A binder for the archaeal molybdopterin synthase sulfur carrier subunit faces a mixed surface. Hydrophobic side chains lie exposed on the target's strands, with charged and polar groups around them. The problem is to cover the oily part without stranding a charge or crowding either backbone.

Target sequence: MVKVKLFANFREIVGSKEIEVNVKSVKELLDLLVKDHPKLKDHFSGDKIKEYVHIMINGKIVDDLNVGLKQNDVVAIFPPVSGG

The starting binder, a 93-residue minibinder and the first reference for comparison: GPLEKELSIDFSKAKSLAEEALADFVLAQLLSDADVVKVEVKGNTVRYHMDNGETYIAKFKSAKAALEIVRALKEFGKDFFKYQKNFTIEVEQ

This is the structural model for those sequences.
């Protein structure tokens, strides 16, 4: 299972500060999140994230959505430094 | 335990001080599995106090740099903080 920590408005949209999911890549994670919470599509999908969306895996920032995820990975998804 | 833990993040792609500040904030919560309840600057360090009693620190080149990071977090994080309950930022040298 991968633990996903959500911040700011993403936390409100998902309704939890964290969830656990069984996914093998960032792309799969984002597709799952958008499927379960369609409002997230305004910010990201498994194919693209808005420039202001940041993803951290085990304390390291990543920008490649094809990065693999393994059991016990911790992913953070957090929104903009600016509105835009 | 009660020991201070130093944050280390590779965010060389950060485009602003506010992005760096939020990344450190997120990292502290990610590493502690707890929520940040207070951020404060002391000298050239920024301190993240967690609700589990742990403290994480980030060290900067100067007191001015540390102050700029906390000010950026305070200014930028207004929307961030409305989703973060029981949280304060102290900007004192």
């Amino acid at each position: 299972m991968v633990k996903v920590k959500l911040f700011a408005n993403f936390r409100e949209i998902v309704g939890s500060k964290e969830i656990e999911v069984n996914v093998k890549s960032v792309k799969e994670l984002l597709d799952l999140l958008v499927k379960d919470h369609p409002k997230l599509k305004d910010h990201f999908s498994g194919d693209k994230i808005k420039e202001y969306v940041h993803i951290m895996i085990n304390g390291k920032i990543v920008d490649d959505l094809n990065v693999g995820l393994k059991q016990n990975d911790v992913v953070a998804i957090f929104p903009p430094v600016s509105g835009g | 335990g009660p020991l201070e833990k130093e944050l280390s993040i590779d965010f060389s792609k950060a485009k602003s001080l506010a992005e760096e500040a939020l990344a450190d904030f997120v990292l502290a919560q990610l590493l502690s599995d707890a929520d940040v309840v207070k951020v404060e600057v002391k000298g050239n360090t920024v301190r993240y106090h967690m609700d589990n009693g742990e403290t994480y620190i980030a060290k900067f080149k100067s007191a001015k740099a540390a102050l700029e990071i906390v000010r950026a977090l305070k200014e930028f994080g207004k929307d961030f903080f409305k989703y973060q309950k029981n949280f304060t930022i102290e900007v004192e040298q």

All structures and binding effects here are computed predictions, not measurements.

## Candidate 1: E40R

In silico, E40R should leave affinity for the target about the same. Position 40 sits on the binder's second strand, where neither glutamate nor arginine makes steady contact with the target, so the reversed charge has no evident partner. The reference stays.

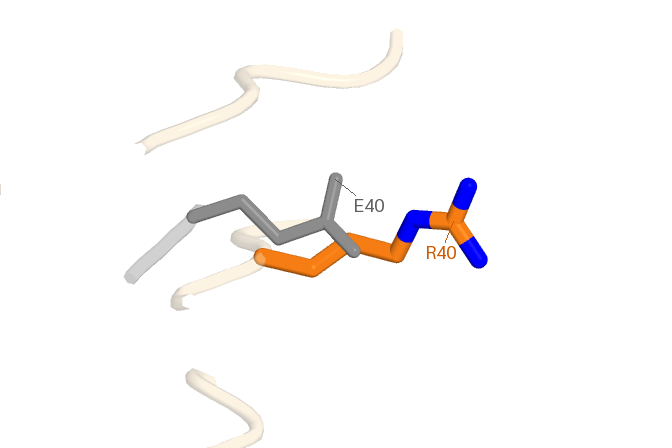
E40R, with no target residue near enough to draw; close-ups show the old side chain in gray, the new in orange and target residues in blue. In every panel, a dashed line is a polar contact in that particular model; only those that persist from model to model count as bonds in the text.

## Candidate 2: D10E/F11Y/K13R/Y83W

D10E/F11Y/K13R/Y83W is expected to lower affinity. In the reference's early loop, D10 grazes target K60 and I61, F11 rests against I61, and K13 forms a salt bridge with target D63. On helix 2, binder Y83 hydrogen-bonds to target E12, using a hydroxyl that tryptophan lacks. The mutations look conservative, but the variant cannot be placed reliably, and none can be singled out. All are dropped.

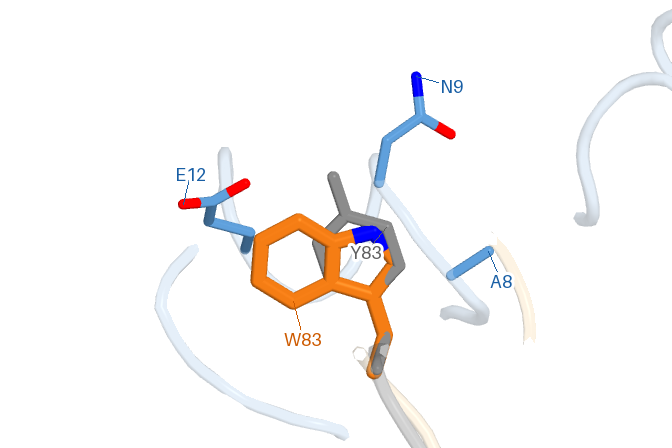
Y83W beside target A8, N9 and E12.

## Candidate 3: D10E/S16F/A23W/V26W

Relative to the reference, D10E/S16F/A23W/V26W makes the predicted interaction weaker. Binder loop residues D10 and S16 make little or no contact. On helix 1, however, V26 nestles against target F7, M56 and F78, and A23 just reaches the latter two. Two tryptophans may overfill this space, though no dependable arrangement emerges to check that. The reference stands.

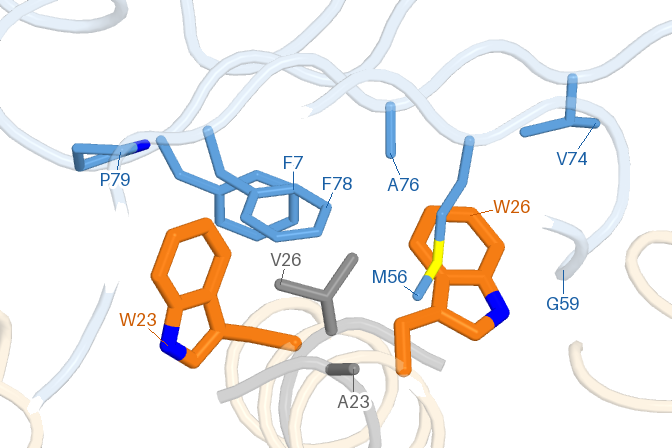
V26W and A23W near target F7, M56 and F78.

## Candidate 4: S16Q/Q29N/F76L

Introducing S16Q/Q29N/F76L sharply lowers predicted affinity. Binder Q29 on helix 1 lies against target F7, which the shorter asparagine might not reach. S16 has no steady partner, and F76 on helix 2 only brushes target P80, V81 and S82. These modest contacts do not explain so large a loss, and the variant's placement is uncertain. It is discarded.

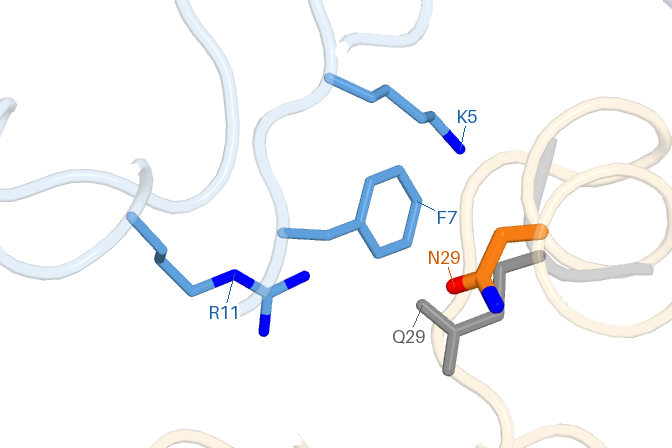
Q29N with target K5, F7 and R11.

## Candidate 5: K15S/E19Q/L22M/D35M

Per the model, K15S/E19Q/L22M/D35M probably impairs recognition of the target. In the reference, binder loop residues K15 and D35 pair with target E51 and K17. On helix 1, E19 hydrogen-bonds to target H54 and L22 meets target P80. Removing three charges plausibly costs polar anchoring, but the modelled complex is too uncertain to show it. Nothing is kept.

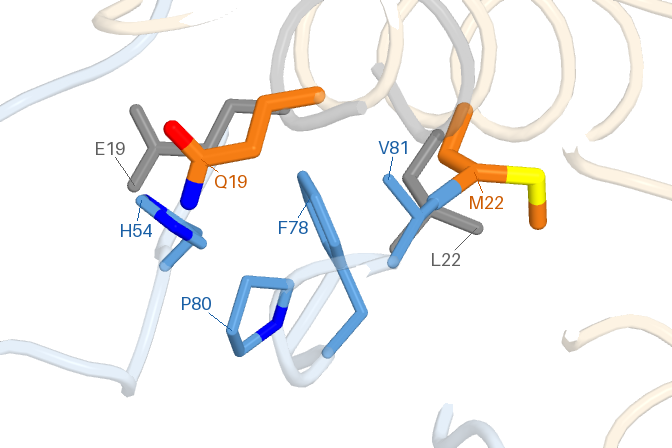
E19Q and L22M near target H54, F78, P80 and V81.

## Candidate 6: F60A/L67K/F76G

The F60A/L67K/F76G variant's affinity is estimated to be higher than that of the reference. Binder positions 60, in a loop, and 67, on helix 2, have no steady target contact before or after. Where F76 only skimmed the target's P80–S82 loop, G76 forms a backbone-to-backbone hydrogen bond with S82. Binder L22 also gains contact with target F78. Removing the ring may let the chains approach, although the three mutations share the credit. This becomes the reference.

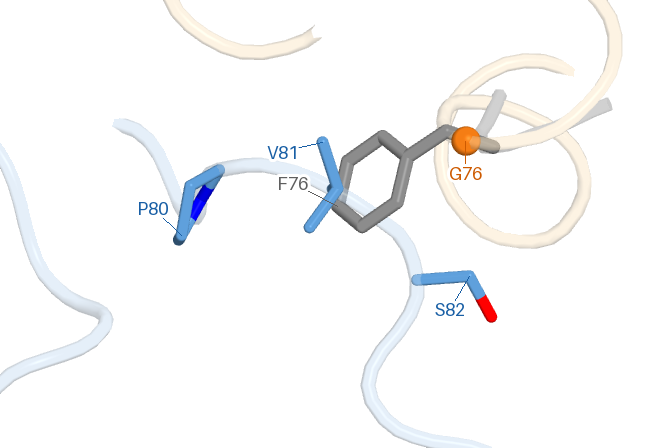
F76G beside target P80, V81 and S82.

## Candidate 7: L30A

In silico, L30A should lower affinity. Binder L30 on helix 1 covers target K5, M56, V74 and A76. Alanine gives up that packing, leaving a backbone hydrogen bond to K5. Binder Q29 gains a similar bond and I9 reaches target M56, but these apparently cannot replace the buried hydrophobic surface. Leucine stays.

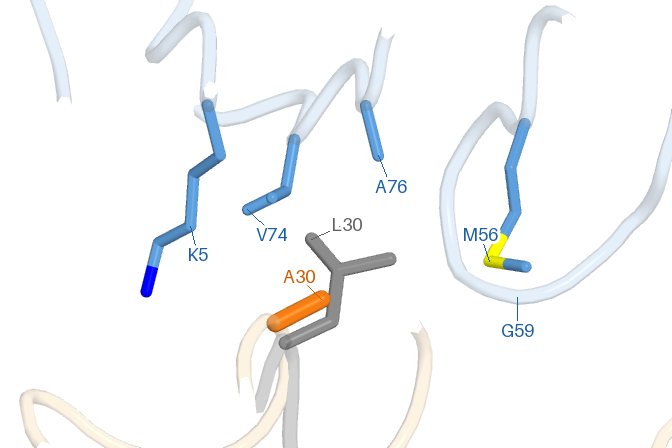
L30A opposite target K5, M56, V74 and A76.

## Candidate 8: D10N/L30M/F80V/Y83E

D10N/L30M/F80V/Y83E is expected to lower affinity. Binder position 10 still grazes target I61, and M30 keeps M56, V74 and A76 while exchanging K5 for N58 and V75. Helix 2 changes more. F80 fits against target F7, A8 and P79, whereas valine makes only glancing contacts. E83 trades tyrosine's packing on target A8, N9 and E12 for a salt bridge with R11.

Binder K82 also pairs with target E12, and I9 gains contacts. Losing both aromatic rings may outweigh these additions, though neither loss is isolated. The set is dropped.

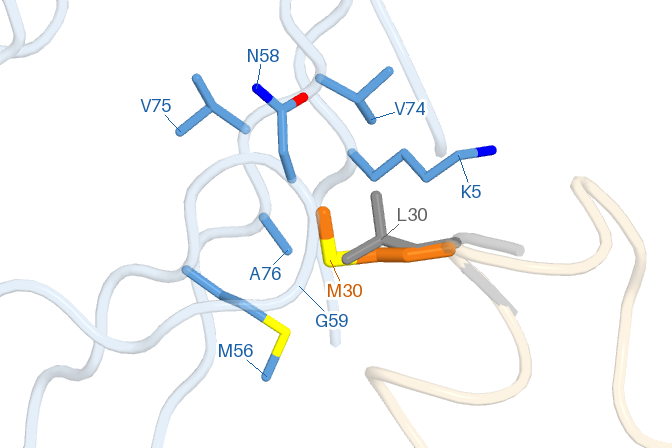
L30M among target K5, M56, N58, V74, V75 and A76.

## Candidate 9: F11W/L30F/G76A

Relative to the reference, F11W/L30F/G76A makes the predicted interaction much weaker. Each mutation adds bulk at a contact: binder F11 against target H54 and I61, L30 on the patch around target M56, and G76 at the backbone of target S82. Crowding is plausible, but without a trustworthy model of the complex it cannot be located. The reference is unchanged.

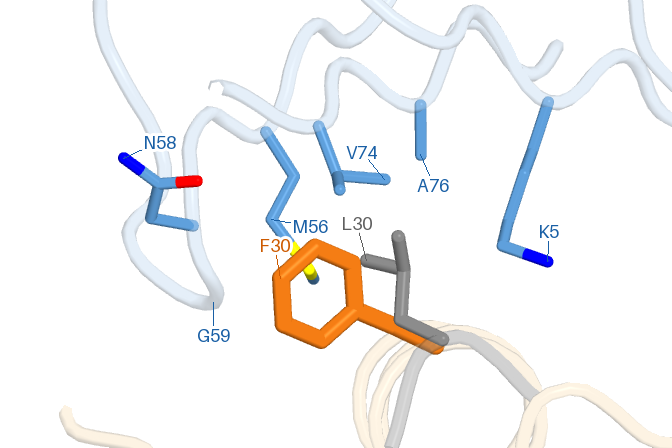
L30F near target K5, M56, V74 and A76.

## Candidate 10: F11Y/K13V/V26E/D35W

Introducing F11Y/K13V/V26E/D35W greatly lowers predicted affinity. V26E puts a carboxylate where valine meets target F7, M56 and F78, and burying an unpaired charge is generally costly. K13V and D35W remove the partners of target D63 and K17, while F11Y adds a hydroxyl near target H54 and I61. No clear binding geometry emerges to separate these possible causes, and none of the mutations is retained.

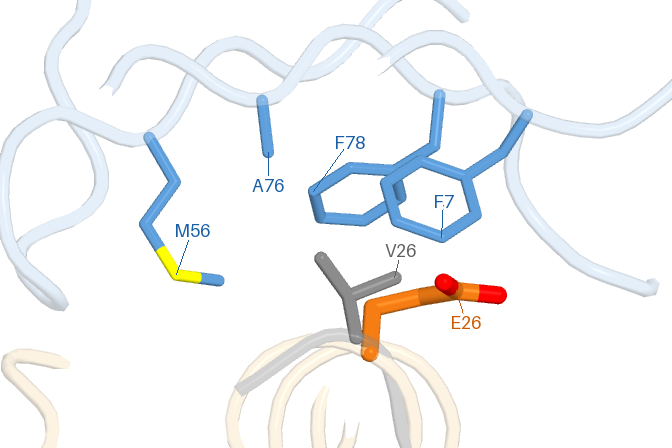
V26E facing target F7, M56, A76 and F78.

## Candidate 11: A23Y

Per the model, A23Y probably enhances recognition of the target by a large margin. Alanine on helix 1 scarcely reaches target M56 and F78, whereas tyrosine lies against I61 and F78. Its ring seems to fill space that a methyl group leaves empty. Tryptophan here, in candidate 3, came with other mutations and so sets no size limit.

The surrounding contacts shift too. Binder I9, K13 and F25 gain target M56, I61 and F7, respectively, while binder F11, A18 and L27 lose I61, V81 and M56. A23Y joins the reference.

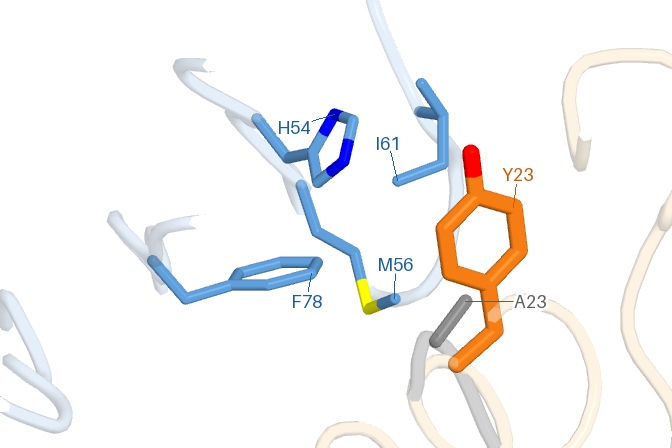
A23Y with target H54, M56, I61 and F78.

## Candidate 12: G76V

The G76V variant's affinity is estimated to be far lower than that of the reference. Valine touches target V81, but the backbone hydrogen bond to S82 disappears. So do binder E19's bond to target H54 and the contacts of binder F25 and F80 with target F7 and V81. A side chain that branches beside the backbone may disturb helix 2 and shift the whole fit. Glycine stays.

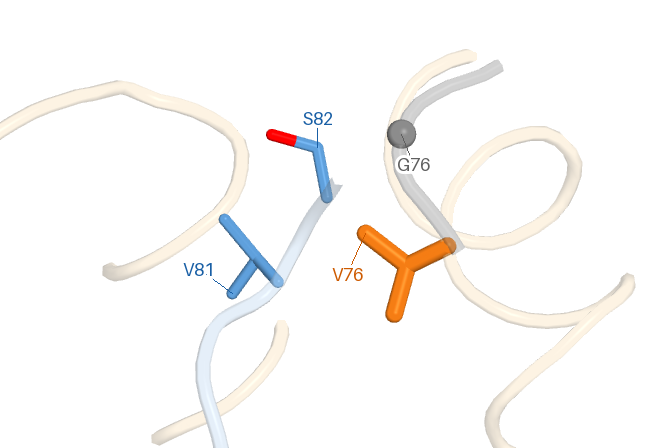
G76V beside target V81 and S82.

## Candidate 13: I9F/L30I/D35E/D51E

In silico, I9F/L30I/D35E/D51E should raise affinity. Binder loop position 9 keeps its contact with target M56, now through a ring. I30 holds target M56 and V74 but releases K5 and A76. Where D35 formed salt bridges with target R11 and K17, the longer E35 keeps the first and leans against K17. Binder loop position 51, previously out of contact, now brushes K17, and Y23 gains target H54. The fit may be subtly better, but no single contact explains the gain. All four enter the reference.

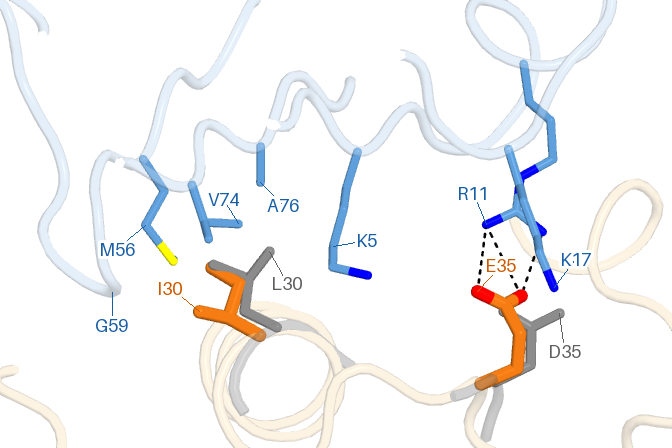
L30I and D35E near target R11, K17, M56 and V74.

## Candidate 14: E40R

On this reference, E40R is expected to lower affinity. The binder's strand position again has no steady target contact with either side chain, and the only addition is a backbone hydrogen bond from G76 to target S82. The contacts do not explain the decline, or why the same mutation was neutral in candidate 1. E40 stays.

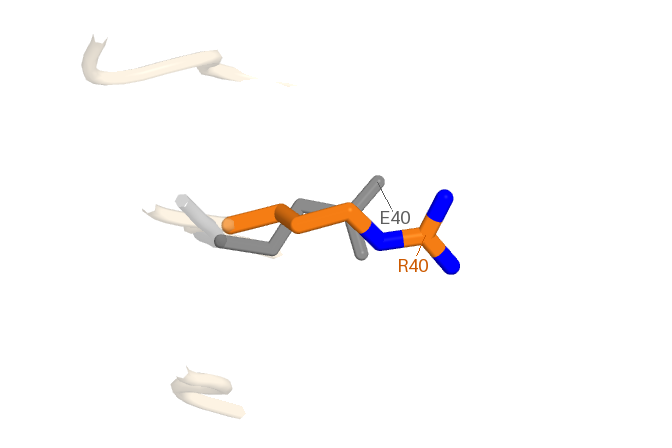
E40R, with no target residue close enough to be drawn.

## Candidate 15: E19I/E35R/E51G/Y83Q

Relative to the reference, E19I/E35R/E51G/Y83Q makes the predicted interaction far weaker. Isoleucine cannot reproduce binder E19's hydrogen bond to target H54, and E35R brings a positive charge toward target R11 and K17. Y83Q removes the ring lying along target A8, N9 and E12, while E51G removes only a light touch on K17. These remain inferences, since the variant has no convincing placement. It is set aside.

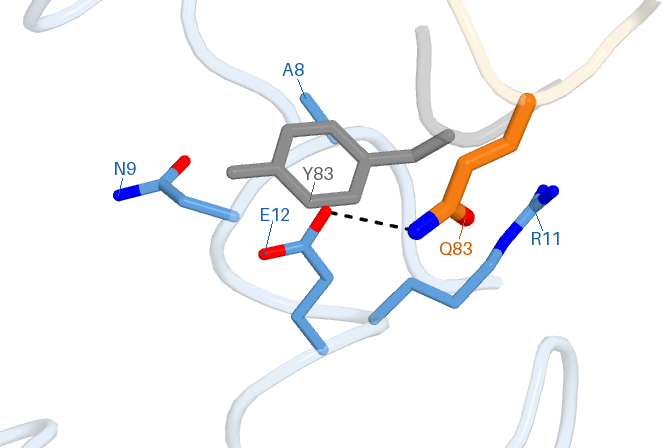
Y83Q near target A8, N9, R11 and E12.

## Candidate 16: Y23I/F25G/Q29E

Introducing Y23I/F25G/Q29E, all on helix 1, markedly lowers predicted affinity. Binder Y23 spans target H54, I61 and F78, but isoleucine reaches only F78. G25 loses phenylalanine's contact with target F7, although E29 still meets that ring. Binder G76 and F80 also lose their links to target S82 and V81. New salt bridges from binder E35 and K82 to target K17 and E12 apparently cannot offset the lost packing, and glycine may loosen the helix. The reference holds.

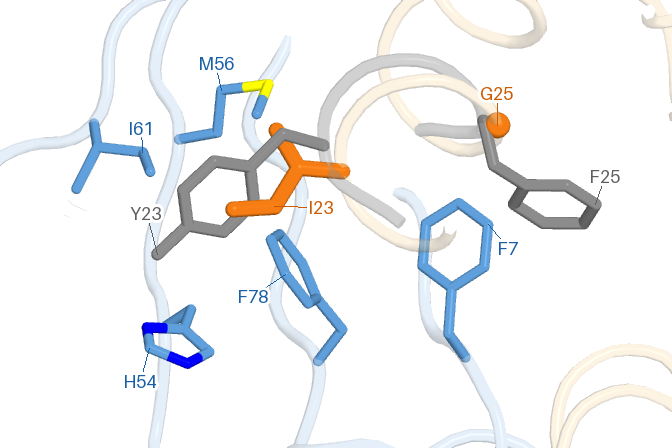
Y23I and F25G opposite target F7, H54, I61 and F78.

## Candidate 17: G76K

Per the model, G76K probably leaves recognition of the target intact. Lysine touches target V81, as valine did, yet preserves the backbone hydrogen bond to S82. The position therefore need not be tiny, and a flexible chain unbranched near the backbone seems to fit. With no clear gain, G76 stays.

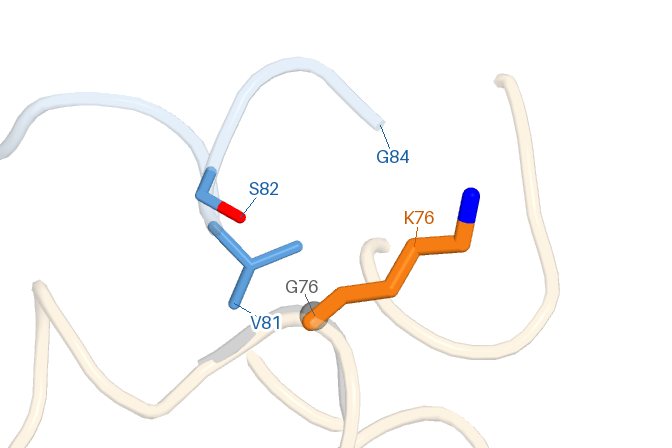
G76K beside target V81, S82 and G84.

## What the target asks of a binder

The best design is candidate 13, which carries I9F/A23Y/L30I/D35E/D51E/F60A/L67K/F76G. Its interface is modelled with confidence, and its predicted binding is far better than that of the start.

Final sequence: GPLEKELSFDFSKAKSLAEEALYDFVLAQILSDAEVVKVEVKGNTVRYHMENGETYIAKAKSAKAAKEIVRALKEGGKDFFKYQKNFTIEVEQ

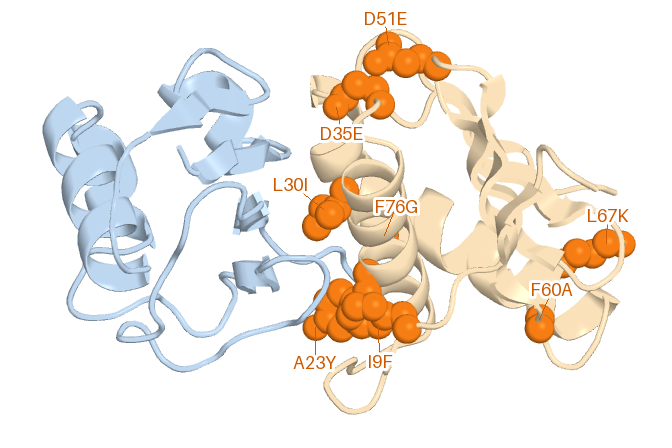
The final complex, with the target pale blue, the binder pale orange and side chains that differ from the start as orange spheres.

The predictions favor a binder that covers target F7, M56, I61, V74 and F78 with well-fitted, largely hydrophobic side chains. Helix 1 supplies L22, Y23, F25, V26 and I30, helped by F9 from the loop. Single mutations give the clearest support for tyrosine at binder position 23 and for more than alanine at 30. On helix 2, the favored design has aromatic F80 and Y83 near target A8, and a residue at 76 that preserves the backbone bond to target S82, as glycine and lysine do.

Around this core, the favored design pairs binder K13 with target D63, K15 with E51, D33 with K3 and K5, and E35 with R11, while binder E19 hydrogen-bonds to target H54. None of these pairs is tested alone.

The predictions argue against valine at binder position 76. More tentatively, because the mutations come in groups, they disfavor charge or great bulk at 26, a ring at 30, removal of the rim's charges, and giving up aromatic packing for extra salt bridges.